Side-chain changes in an antibody Fv modelled against adenine phosphoribosyltransferase

The surface that the binder covered on adenine phosphoribosyltransferase from Erysipelotrichia was made largely of loops and strands. It included a proline-rich loop carrying a lysine, a second loop presenting a glutamate and a tyrosine, a region of mixed charged and hydrophobic residues reached by the long CDR-H3, and a leucine and proline patch beside CDR-H1. Every structure and every effect on binding described here came from computation, and none was measured.

Target sequence: MNKKQQVILEVDQHVRSIPDFPKPGVLFKDIVPVFEHIDYCQKVIDVMLDELKENKIEFNKIVCPEARGFLFGVPLGLATKTGVVLARKANKLPLPGTKISYELEYGIEALEISKDSIQPGDKVLIVDDLLATGGSAKALGQIIELNKAEVSGVLFYLELTPLKGREALSKYKVLSIVPIET

Starting Fv: VH: QVQLQESGPGLVKPSETLSLTCTVSGGSINLFLYLWGWIRQPPGKGLEWIGSINYKGVAYYNPSLKSRVTISVDTSKNQFSLKMNSMTAADTAVYYCAREDILVPSFSGWEPLDFFLYWGQGTLVTVSS VL: QSALTQPPSVSGAPGQRVAISCTGSSAYIGDDNDVHWYQQLPRTAPKLLIYGNSKRASGVPDRFSGSQSGTSASLVITGLQPEDEADYFCQSYNSSTDETVFGTGTKVTVL

The two are predicted to dock like this:
Amino acid sequence: MNKKQQVILEVDQHVRSIPDFPKPGVLFKDIVPVFEHIDYCQKVIDVMLDELKENKIEFNKIVCPEARGFLFGVPLGLATKTGVVLARKANKLPLPGTKISYELEYGIEALEISKDSIQPGDKVLIVDDLLATGGSAKALGQIIELNKAEVSGVLFYLELTPLKGREALSKYKVLSIVPIET
Amino acid sequence: QVQLQESGPGLVKPSETLSLTCTVSGGSINLFLYLWGWIRQPPGKGLEWIGSINYKGVAYYNPSLKSRVTISVDTSKNQFSLKMNSMTAADTAVYYCAREDILVPSFSGWEPLDFFLYWGQGTLVTVSS
Amino acid sequence: QSALTQPPSVSGAPGQRVAISCTGSSAYIGDDNDVHWYQQLPRTAPKLLIYGNSKRASGVPDRFSGSQSGTSASLVITGLQPEDEADYFCQSYNSSTDETVFGTGTKVTVL
């Protein structure tokens, strides 16, 4: 059994299903226990590194959004000796920079990176924990391109496949480790 | 572009059962993020929540209506339905179906909210002899 | 009984400010409950206007704002426009009873 298949088989042991949250009868999926079991977390990072290598994704910067994207972006940055740029909700950074607003189904959000954290010609990997609708990753792609850099790939731990976020990111190479069908 | 459309009879006789179906297009009903709700509005009056259901068939009901309401879901047809027994003239209303968002993504994770984002156009149900 | 109470009507001239209150017990409005607001134009379905007490829904002008304090929520419309003439409803969830409730509704009239 290869490492990726093992990560997929073990997902339910480490992504905690919380019954009756936020309402009776709802089964909430909580990724926090992944980080309580560092051996599994290491397996996930190793699979991400293998997927990047197999797909020939070349990058000199990582961009990841707050807060859960940081949890995968920083370990990948350490493993690849690559600088990690943290994207925050707009107006949260002490050194403001490039902002992009993007639409959600119900509202508008905005992401921001610090001034000069992305340079022209950078090859940037976007990393986050979960691909849902793809809106935040698309906004990060726009931020990167406004700084005259390119998106080399977009990488997620989990993908909610019924939300079809891949379609919103169709101009990029999108990698996800574990598909979630429900 | 999620769309919801109510279907069913516009006229119901007193004491009979109302049966309405909501068809969901442009999105899957089979997700833990949502409930699927029924809301009614008597002419010239306010909104009354009837009940909601999740994709696994767990239903939530307005306590004042619970004794005569059944909500069901058919994920294979991407539909959910309302049955309301013992209709009276007081039940004459516009009936809406809506998607109820109960988990909303945020930068820090998922937030438990509870709002109705997509609504059907509504269907008038008149209870009359 | 009405768990969320709103004034039946408010009015203002174009350009003026109107405020709509939504009051309830701590079971419906408080630290554990977010209030959402809907606009209902004549003969149309309600449309989400404000969610999470104060966040504007997509496409909603910045003249609409929401707030919550204690067991009361407020919707404020500044720079009132003729197209703002509509019914407005607040809404919350009571976790003790697992029920969703709408406010009694407020008709906004533009003079």

Binder residues carry the prefix H: or L: for the heavy or light chain, and target residues have no prefix. Numbering is sequential along each chain and follows no antibody scheme. Each variant was made from and compared with the reference, meaning the best design up to that point.

Variant 1, H:L33F, was expected to hurt binding. The leucine in CDR-H1 had only grazed L160 and L163, whereas the phenylalanine rested against both. The closer hydrophobic contact did not explain the loss, although a ring may have been too bulky for this part of the loop. The starting design remained the reference.

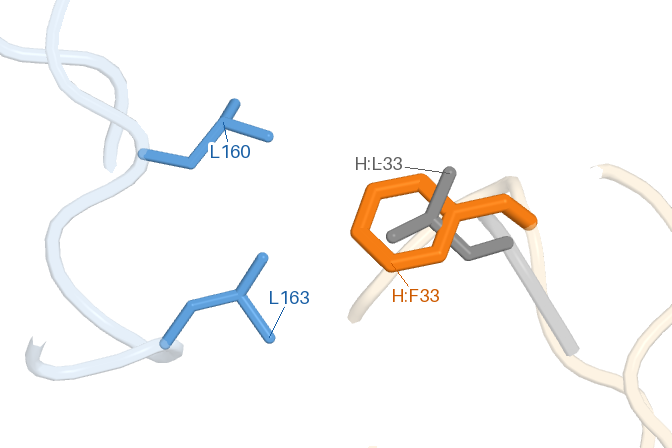
H:L33F is shown near L160 and L163, with the old side chain in gray, the new one in orange and target residues in blue. These views use one predicted model apiece and draw its polar contacts as dashes; only those that persist from model to model count as bonds in the text.

Variant 2 combined H:L33D, H:D114E and L:Y93R, and was expected to hurt greatly. In the reference, H:D114 formed a salt bridge with K23 and L:Y93 lay against the same lysine. The variant could not be placed reliably on the target, so its contacts were unknown. An arginine beside a lysine and a carboxylate near L160 and L163 were both plausible liabilities, but neither was tested alone.

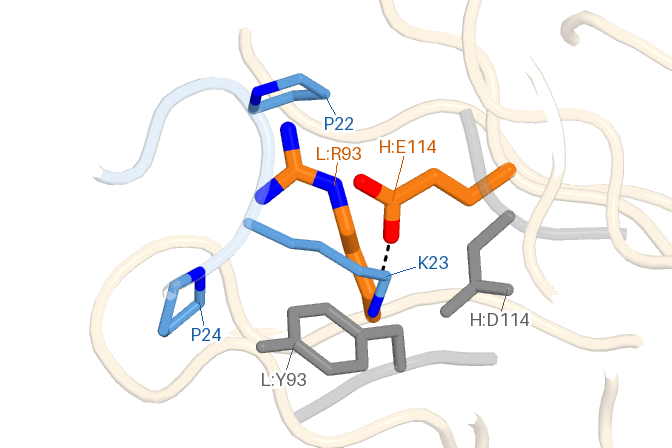
L:Y93R and H:D114E are shown with P22, K23 and P24.

In variant 3, H:F107W, H:W110Y and H:L117F were together expected to hurt severely. All lay in CDR-H3, where H:F107 had contacted E66, K89, E109 and L111, H:W110 had covered F28, L130 and L160, and H:L117 had met E105 and Y106. No dependable model of the complex emerged. Because the replacements were all aromatic and uncharged, a mismatch of size or shape seemed the likeliest cause.

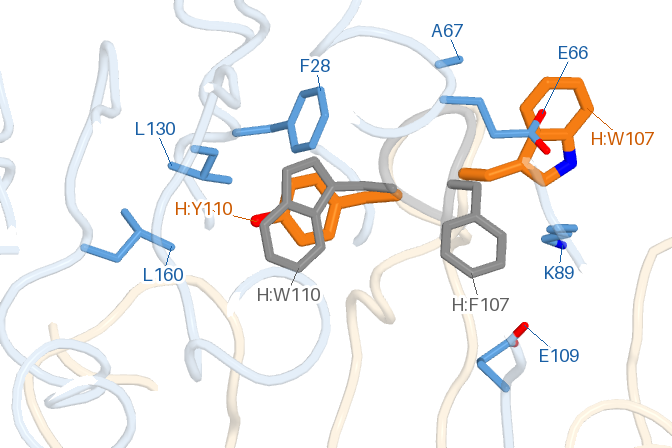
H:F107W and H:W110Y are shown among F28, E66, K89, E109, L130 and L160.

Variant 4, H:F115D, was expected to make little difference and was not kept. The aspartate preserved the phenylalanine's contact with Y106 and added a hydrogen bond to it. Elsewhere, H:E100 gained a salt bridge with K23, while the backbone hydrogen bonds from H:P105 to Y106 and from H:F107 to A67 disappeared. Gains and losses may have cancelled.

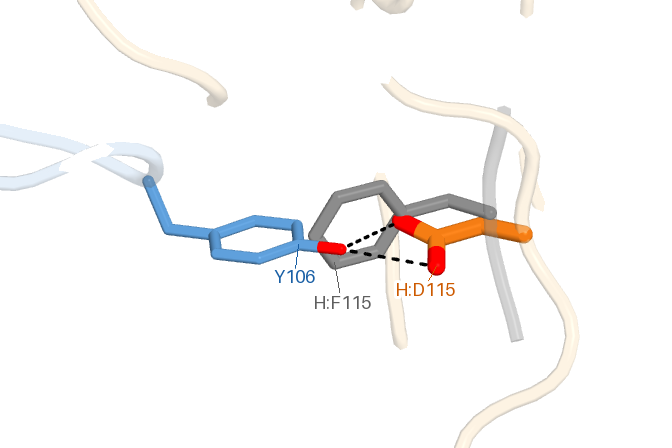
H:F115D is shown beside Y106.

The changes in variant 5, H:F107L, H:G109Q and L:D98Y, were expected neither to help nor to hurt. The leucine retained the contacts with E66, K89 and L111 and the backbone bond with A67, but no longer reached E109. The glutamine, like the glycine, only brushed R68, and L:Y98 lay against P24 as the aspartate had. The largely conserved contacts fitted the outcome, and the reference was unchanged.

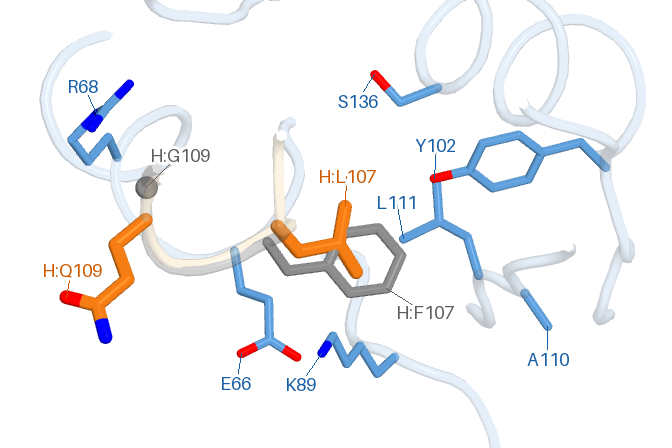
H:F107L and H:G109Q are shown with E66, R68, K89, L111 and nearby target residues.

For variant 6, H:Y118R, binding was expected to stay about the same. The tyrosine had touched E105 and hydrogen-bonded to it, and the arginine formed a salt bridge instead. The backbone bonds from H:P105 to Y106 and from H:F107 to A67 were lost. Charged groups must shed water to pair, which may also explain why the salt bridge brought no net gain. The change was set aside.

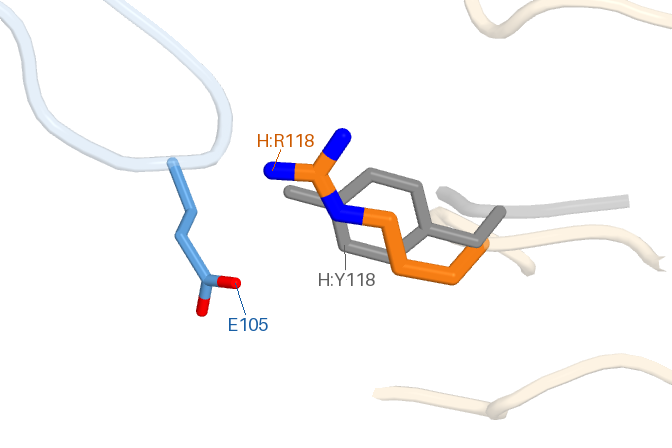
H:Y118R is shown next to E105.

Variant 7 carried H:I102F, which was expected to hurt. The isoleucine in CDR-H3 had fitted against P22, K23 and V26 in the proline-rich stretch, but the phenylalanine missed K23. H:L103 also lost contact with F28, and H:N54 lost its hydrogen bond to the G25 backbone. The larger ring appeared to disturb the fit of its neighbours.

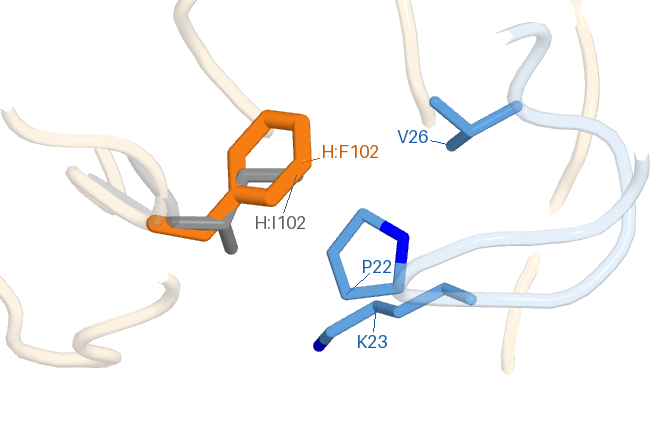
H:I102F is shown with P22, K23 and V26.

Variant 8 combined H:F32T, H:P105K and H:F107H, and was expected to help. The phenylalanine at H:32 had made only glancing contacts, whereas the threonine hydrogen-bonded to the backbone of the C-terminal T182 through both its side chain and its main chain. H:Y55 also settled against T182. H:K105 kept the backbone bond to Y106, lay along L130 and formed a salt bridge with D129, as suits a long aliphatic chain with a positive tip. The histidine retained the contacts of H:F107 except that with E109. The new polar bonds were a plausible source of the gain, though no change was isolated. All three were carried forward in the new reference.

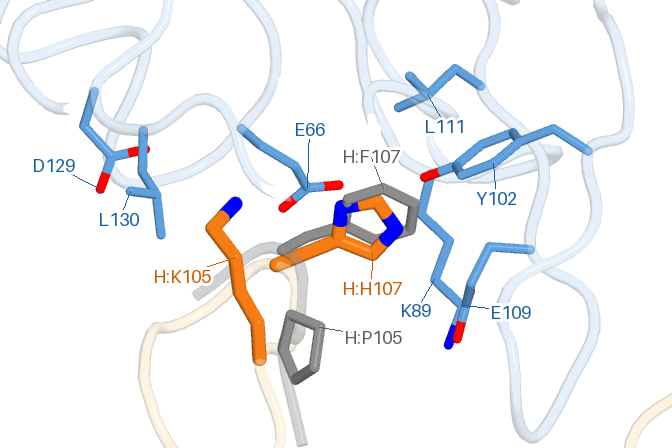
H:F107H and H:P105K are shown among E66, K89, E109, L111, D129 and L130.

In variant 9, H:T32N, H:H107Y and L:Y51P were jointly expected to help. The asparagine kept the main-chain bond with T182 and hydrogen-bonded to the backbone of L27. The tyrosine restored contact with E109 and added a hydrogen bond to the A110 backbone, pairing a broad ring with a polar tip. H:K105 gained a salt bridge with D128 and a bond to the L130 backbone. In contrast, the framework proline scarcely reached Y106, against which L:Y51 had rested, and L:S58 lost its backbone bond with that residue. The heavy-chain gains may have outweighed these losses, and this variant became the reference.

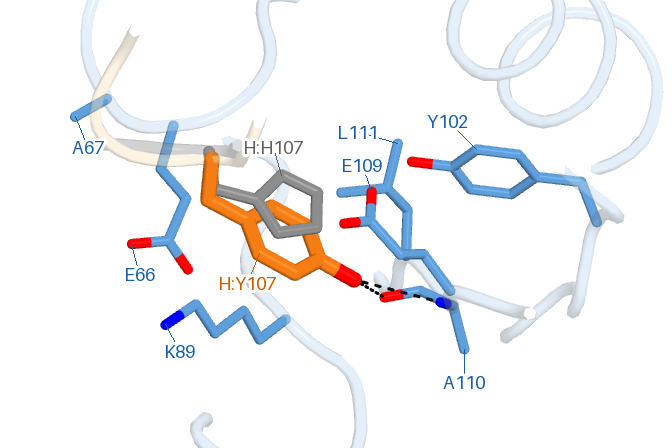
H:H107Y is shown with E66, A67, K89, Y102, E109, A110 and L111.

Variant 10, with L:S58I, L:Y93F and L:D98R, was expected to hurt greatly. The serine had skimmed the stretch from E103 to G107, and the isoleucine pressed against both ends of it. The other replacements kept their contacts with K23 and P24, but H:Y60 lost contact with K23, H:I102 with P22 and H:L31 with L160. Reversing a charge near K23 may have been unfavorable, although the contacts did not clearly account for so large an effect.

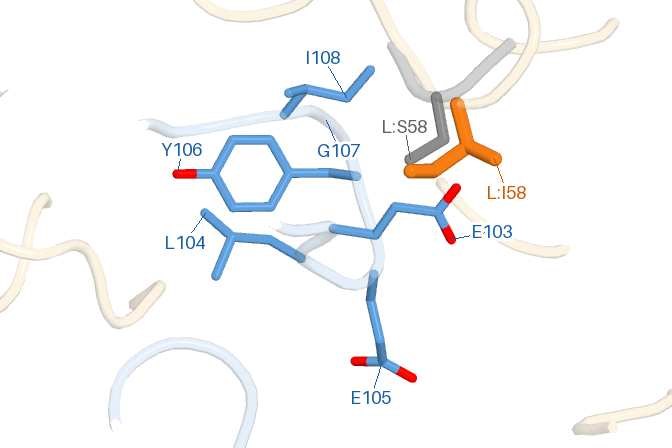
L:S58I is shown beside the target segment from E103 to I108.

Together, H:S28L, H:I102D and H:W110L in variant 11 were expected to hurt severely. H:S28 had been at the fringe near P162, while H:I102 had rested on P22 and K23, and H:W110 on F28 and L130. The variant had no trustworthy position on the target. Putting a charge at one hydrophobic contact and shrinking another could each have contributed.

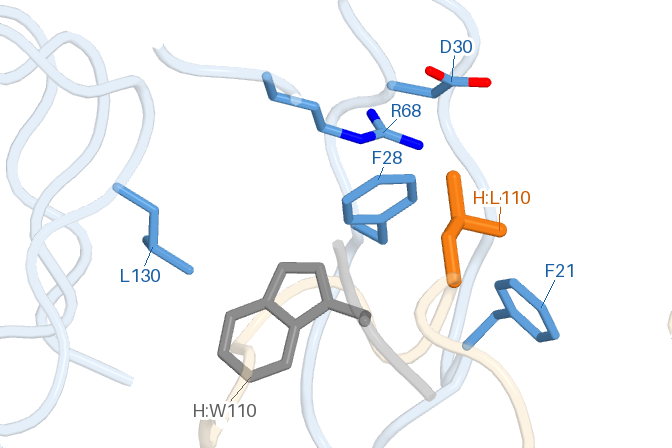
H:W110L is shown with F21, F28, D30, R68 and L130.

Variant 12, H:S28F, was expected to hurt. The phenylalanine made firm contact with P162, which the serine had hardly reached. Further along CDR-H1, however, H:L31 and H:L33 came away from L160, and H:N32 lost its backbone bond with T182. The new peripheral contact seemed to come at the expense of the rest of the loop.

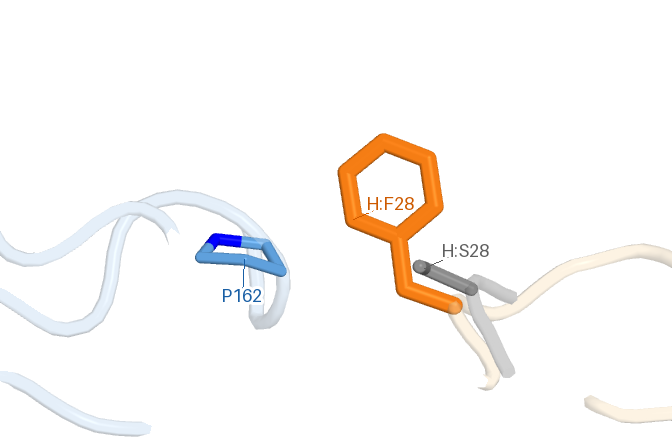
H:S28F is shown next to P162.

Variant 13 introduced H:V58S, H:Y107L and H:P112Y, with no appreciable effect expected. The serine in CDR-H2 gave up the valine's faint contact with P24 and G25. The leucine left the tyrosine's site and its hydrogen bonds for V32, R68 and L71, and position H:112 moved from F21 to P22. New hydrophobic contacts in a shifted arrangement may have offset the losses. Variant 9 remained the reference.

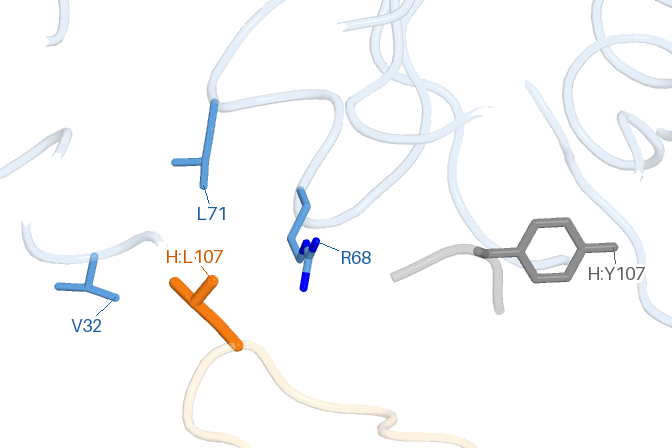
H:Y107L is shown with V32, R68 and L71, with the old binder superimposed on the new pose.

The single change in variant 14, L:A57W, was expected to hurt greatly. The alanine in CDR-L2 had lightly touched Y106 and G107, and the tryptophan lay against E105 and Y106. CDR-H3 acquired other contacts with this loop, but the salt bridge from H:R99 to E105 and the backbone bond from H:K105 to Y106 were lost. The indole probably crowded a loop that was already well engaged.

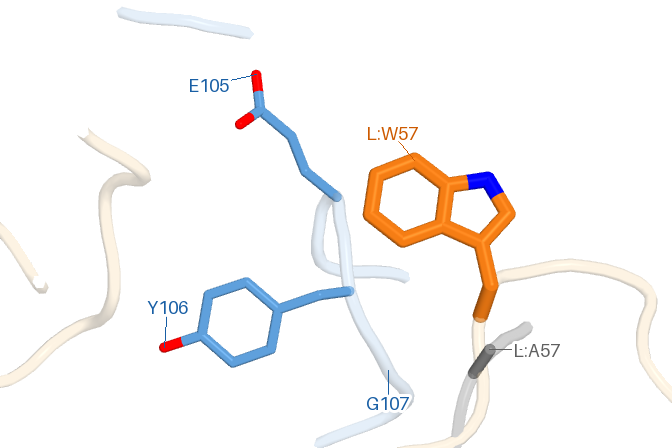
L:A57W is shown with E105, Y106 and G107.

Variant 15 combined H:L103Y, H:Y107L and H:P112L, and was expected to hurt. H:L103 had sat against P22 and F28, but the tyrosine met Y106 instead. The leucine at H:107 moved to A67 and L71, that at H:112 exchanged F21 for P22, and H:Y60 lost its bond to the P24 backbone. Since H:Y107L had been tolerated in variant 13, the vacated site at P22 and F28 was a reasonable but unproven explanation.

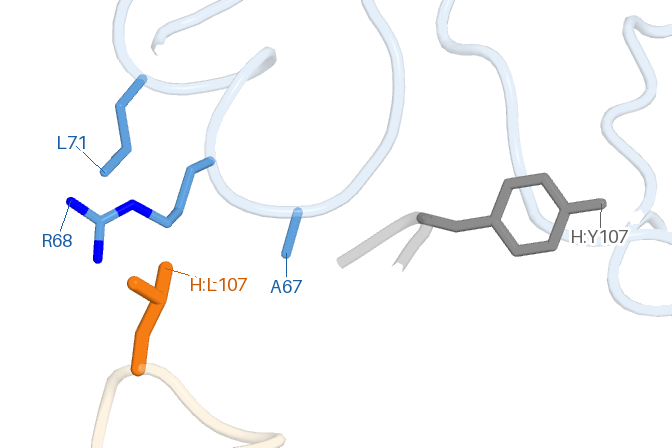
H:Y107L is shown with A67, R68 and L71, with the old binder superimposed on the new pose.

Variant 16, H:L33V, was expected to help. The leucine had by then rested on L160, and the shorter valine made no consistent contact with the target. The gains appeared in CDR-H3, where H:K105 reached A132 and both H:S106 and the H:Y107 backbone hydrogen-bonded to E109. Meanwhile, H:K105 lost its bonds to D129 and the L130 backbone, and H:Y107 left E66. The benefit was therefore probably indirect, perhaps because a smaller residue let the loops settle differently. This variant became the reference.

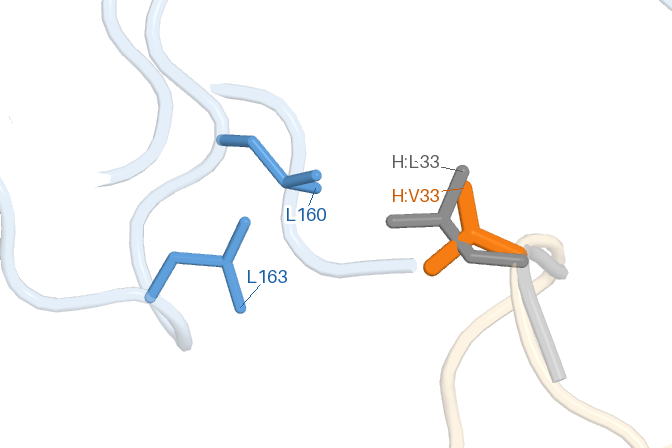
H:L33V is shown near L160 and L163.

In variant 17, L:P51G was expected to hurt. The proline lay against Y106 in the reference, and the glycine offered a backbone hydrogen bond instead, with L:L48 and L:K55 closing on the tyrosine. H:K105, however, lost its backbone bond to Y106, its salt bridge with D128 and its contact with A132. Rearrangement around the more flexible glycine may have unsettled CDR-H3, and the change was not kept.

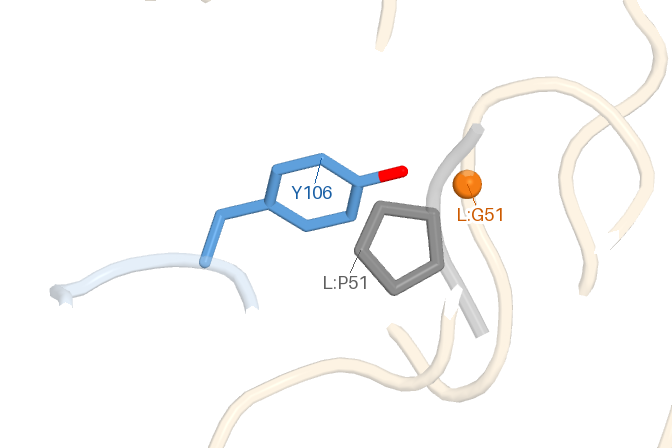
L:P51G is shown beside Y106.

The best design overall was variant 16, which differed from the start by H:F32N, H:L33V, H:P105K, H:F107Y and L:Y51P. It was predicted to bind far better than the starting Fv, and its interface was modelled with confidence.

Final Fv: VH: QVQLQESGPGLVKPSETLSLTCTVSGGSINLNVYLWGWIRQPPGKGLEWIGSINYKGVAYYNPSLKSRVTISVDTSKNQFSLKMNSMTAADTAVYYCAREDILVKSYSGWEPLDFFLYWGQGTLVTVSS VL: QSALTQPPSVSGAPGQRVAISCTGSSAYIGDDNDVHWYQQLPRTAPKLLIPGNSKRASGVPDRFSGSQSGTSASLVITGLQPEDEADYFCQSYNSSTDETVFGTGTKVTVL

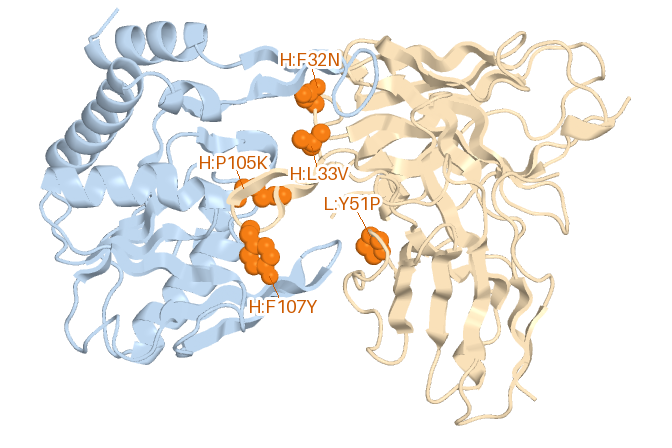
The whole final complex is shown with the target in pale blue, the binder in pale orange and the side chains that differ from the start as orange spheres.

The predictions favored an interface carried mainly by CDR-H3. The best design placed a long cationic side chain at H:105 near D128 and D129, and an aromatic residue able to hydrogen-bond at H:107, against K89, E109 and L111. Small polar residues flanked the latter, with H:S106 bonding to E109 and H:S108 to D128, D129 and the backbones of E66, R68 and G69. In CDR-H1, the favored pattern was a compact hydrogen-bonding residue at H:32, near L27 and T182, and valine at H:33 over leucine or phenylalanine. Of the retained changes, only H:L33V was introduced alone, and leucine at H:107 was tolerated in some combinations.

The predictions also favored keeping aliphatic residues at H:102 and H:103 against the proline-rich stretch, tryptophan at H:110 over F28 and L130, and the charge pairs of H:D114 with K23 and H:R99 with E105. Beside Y106, proline was preferred to glycine at L:51, while H:115 and H:118 accepted charged replacements that kept their partners. The changes to avoid were large aromatics at H:28, H:33, H:102 and L:57 and, less certainly, added positive charge near K23. A new local contact was generally not expected to help when it displaced the interactions around it.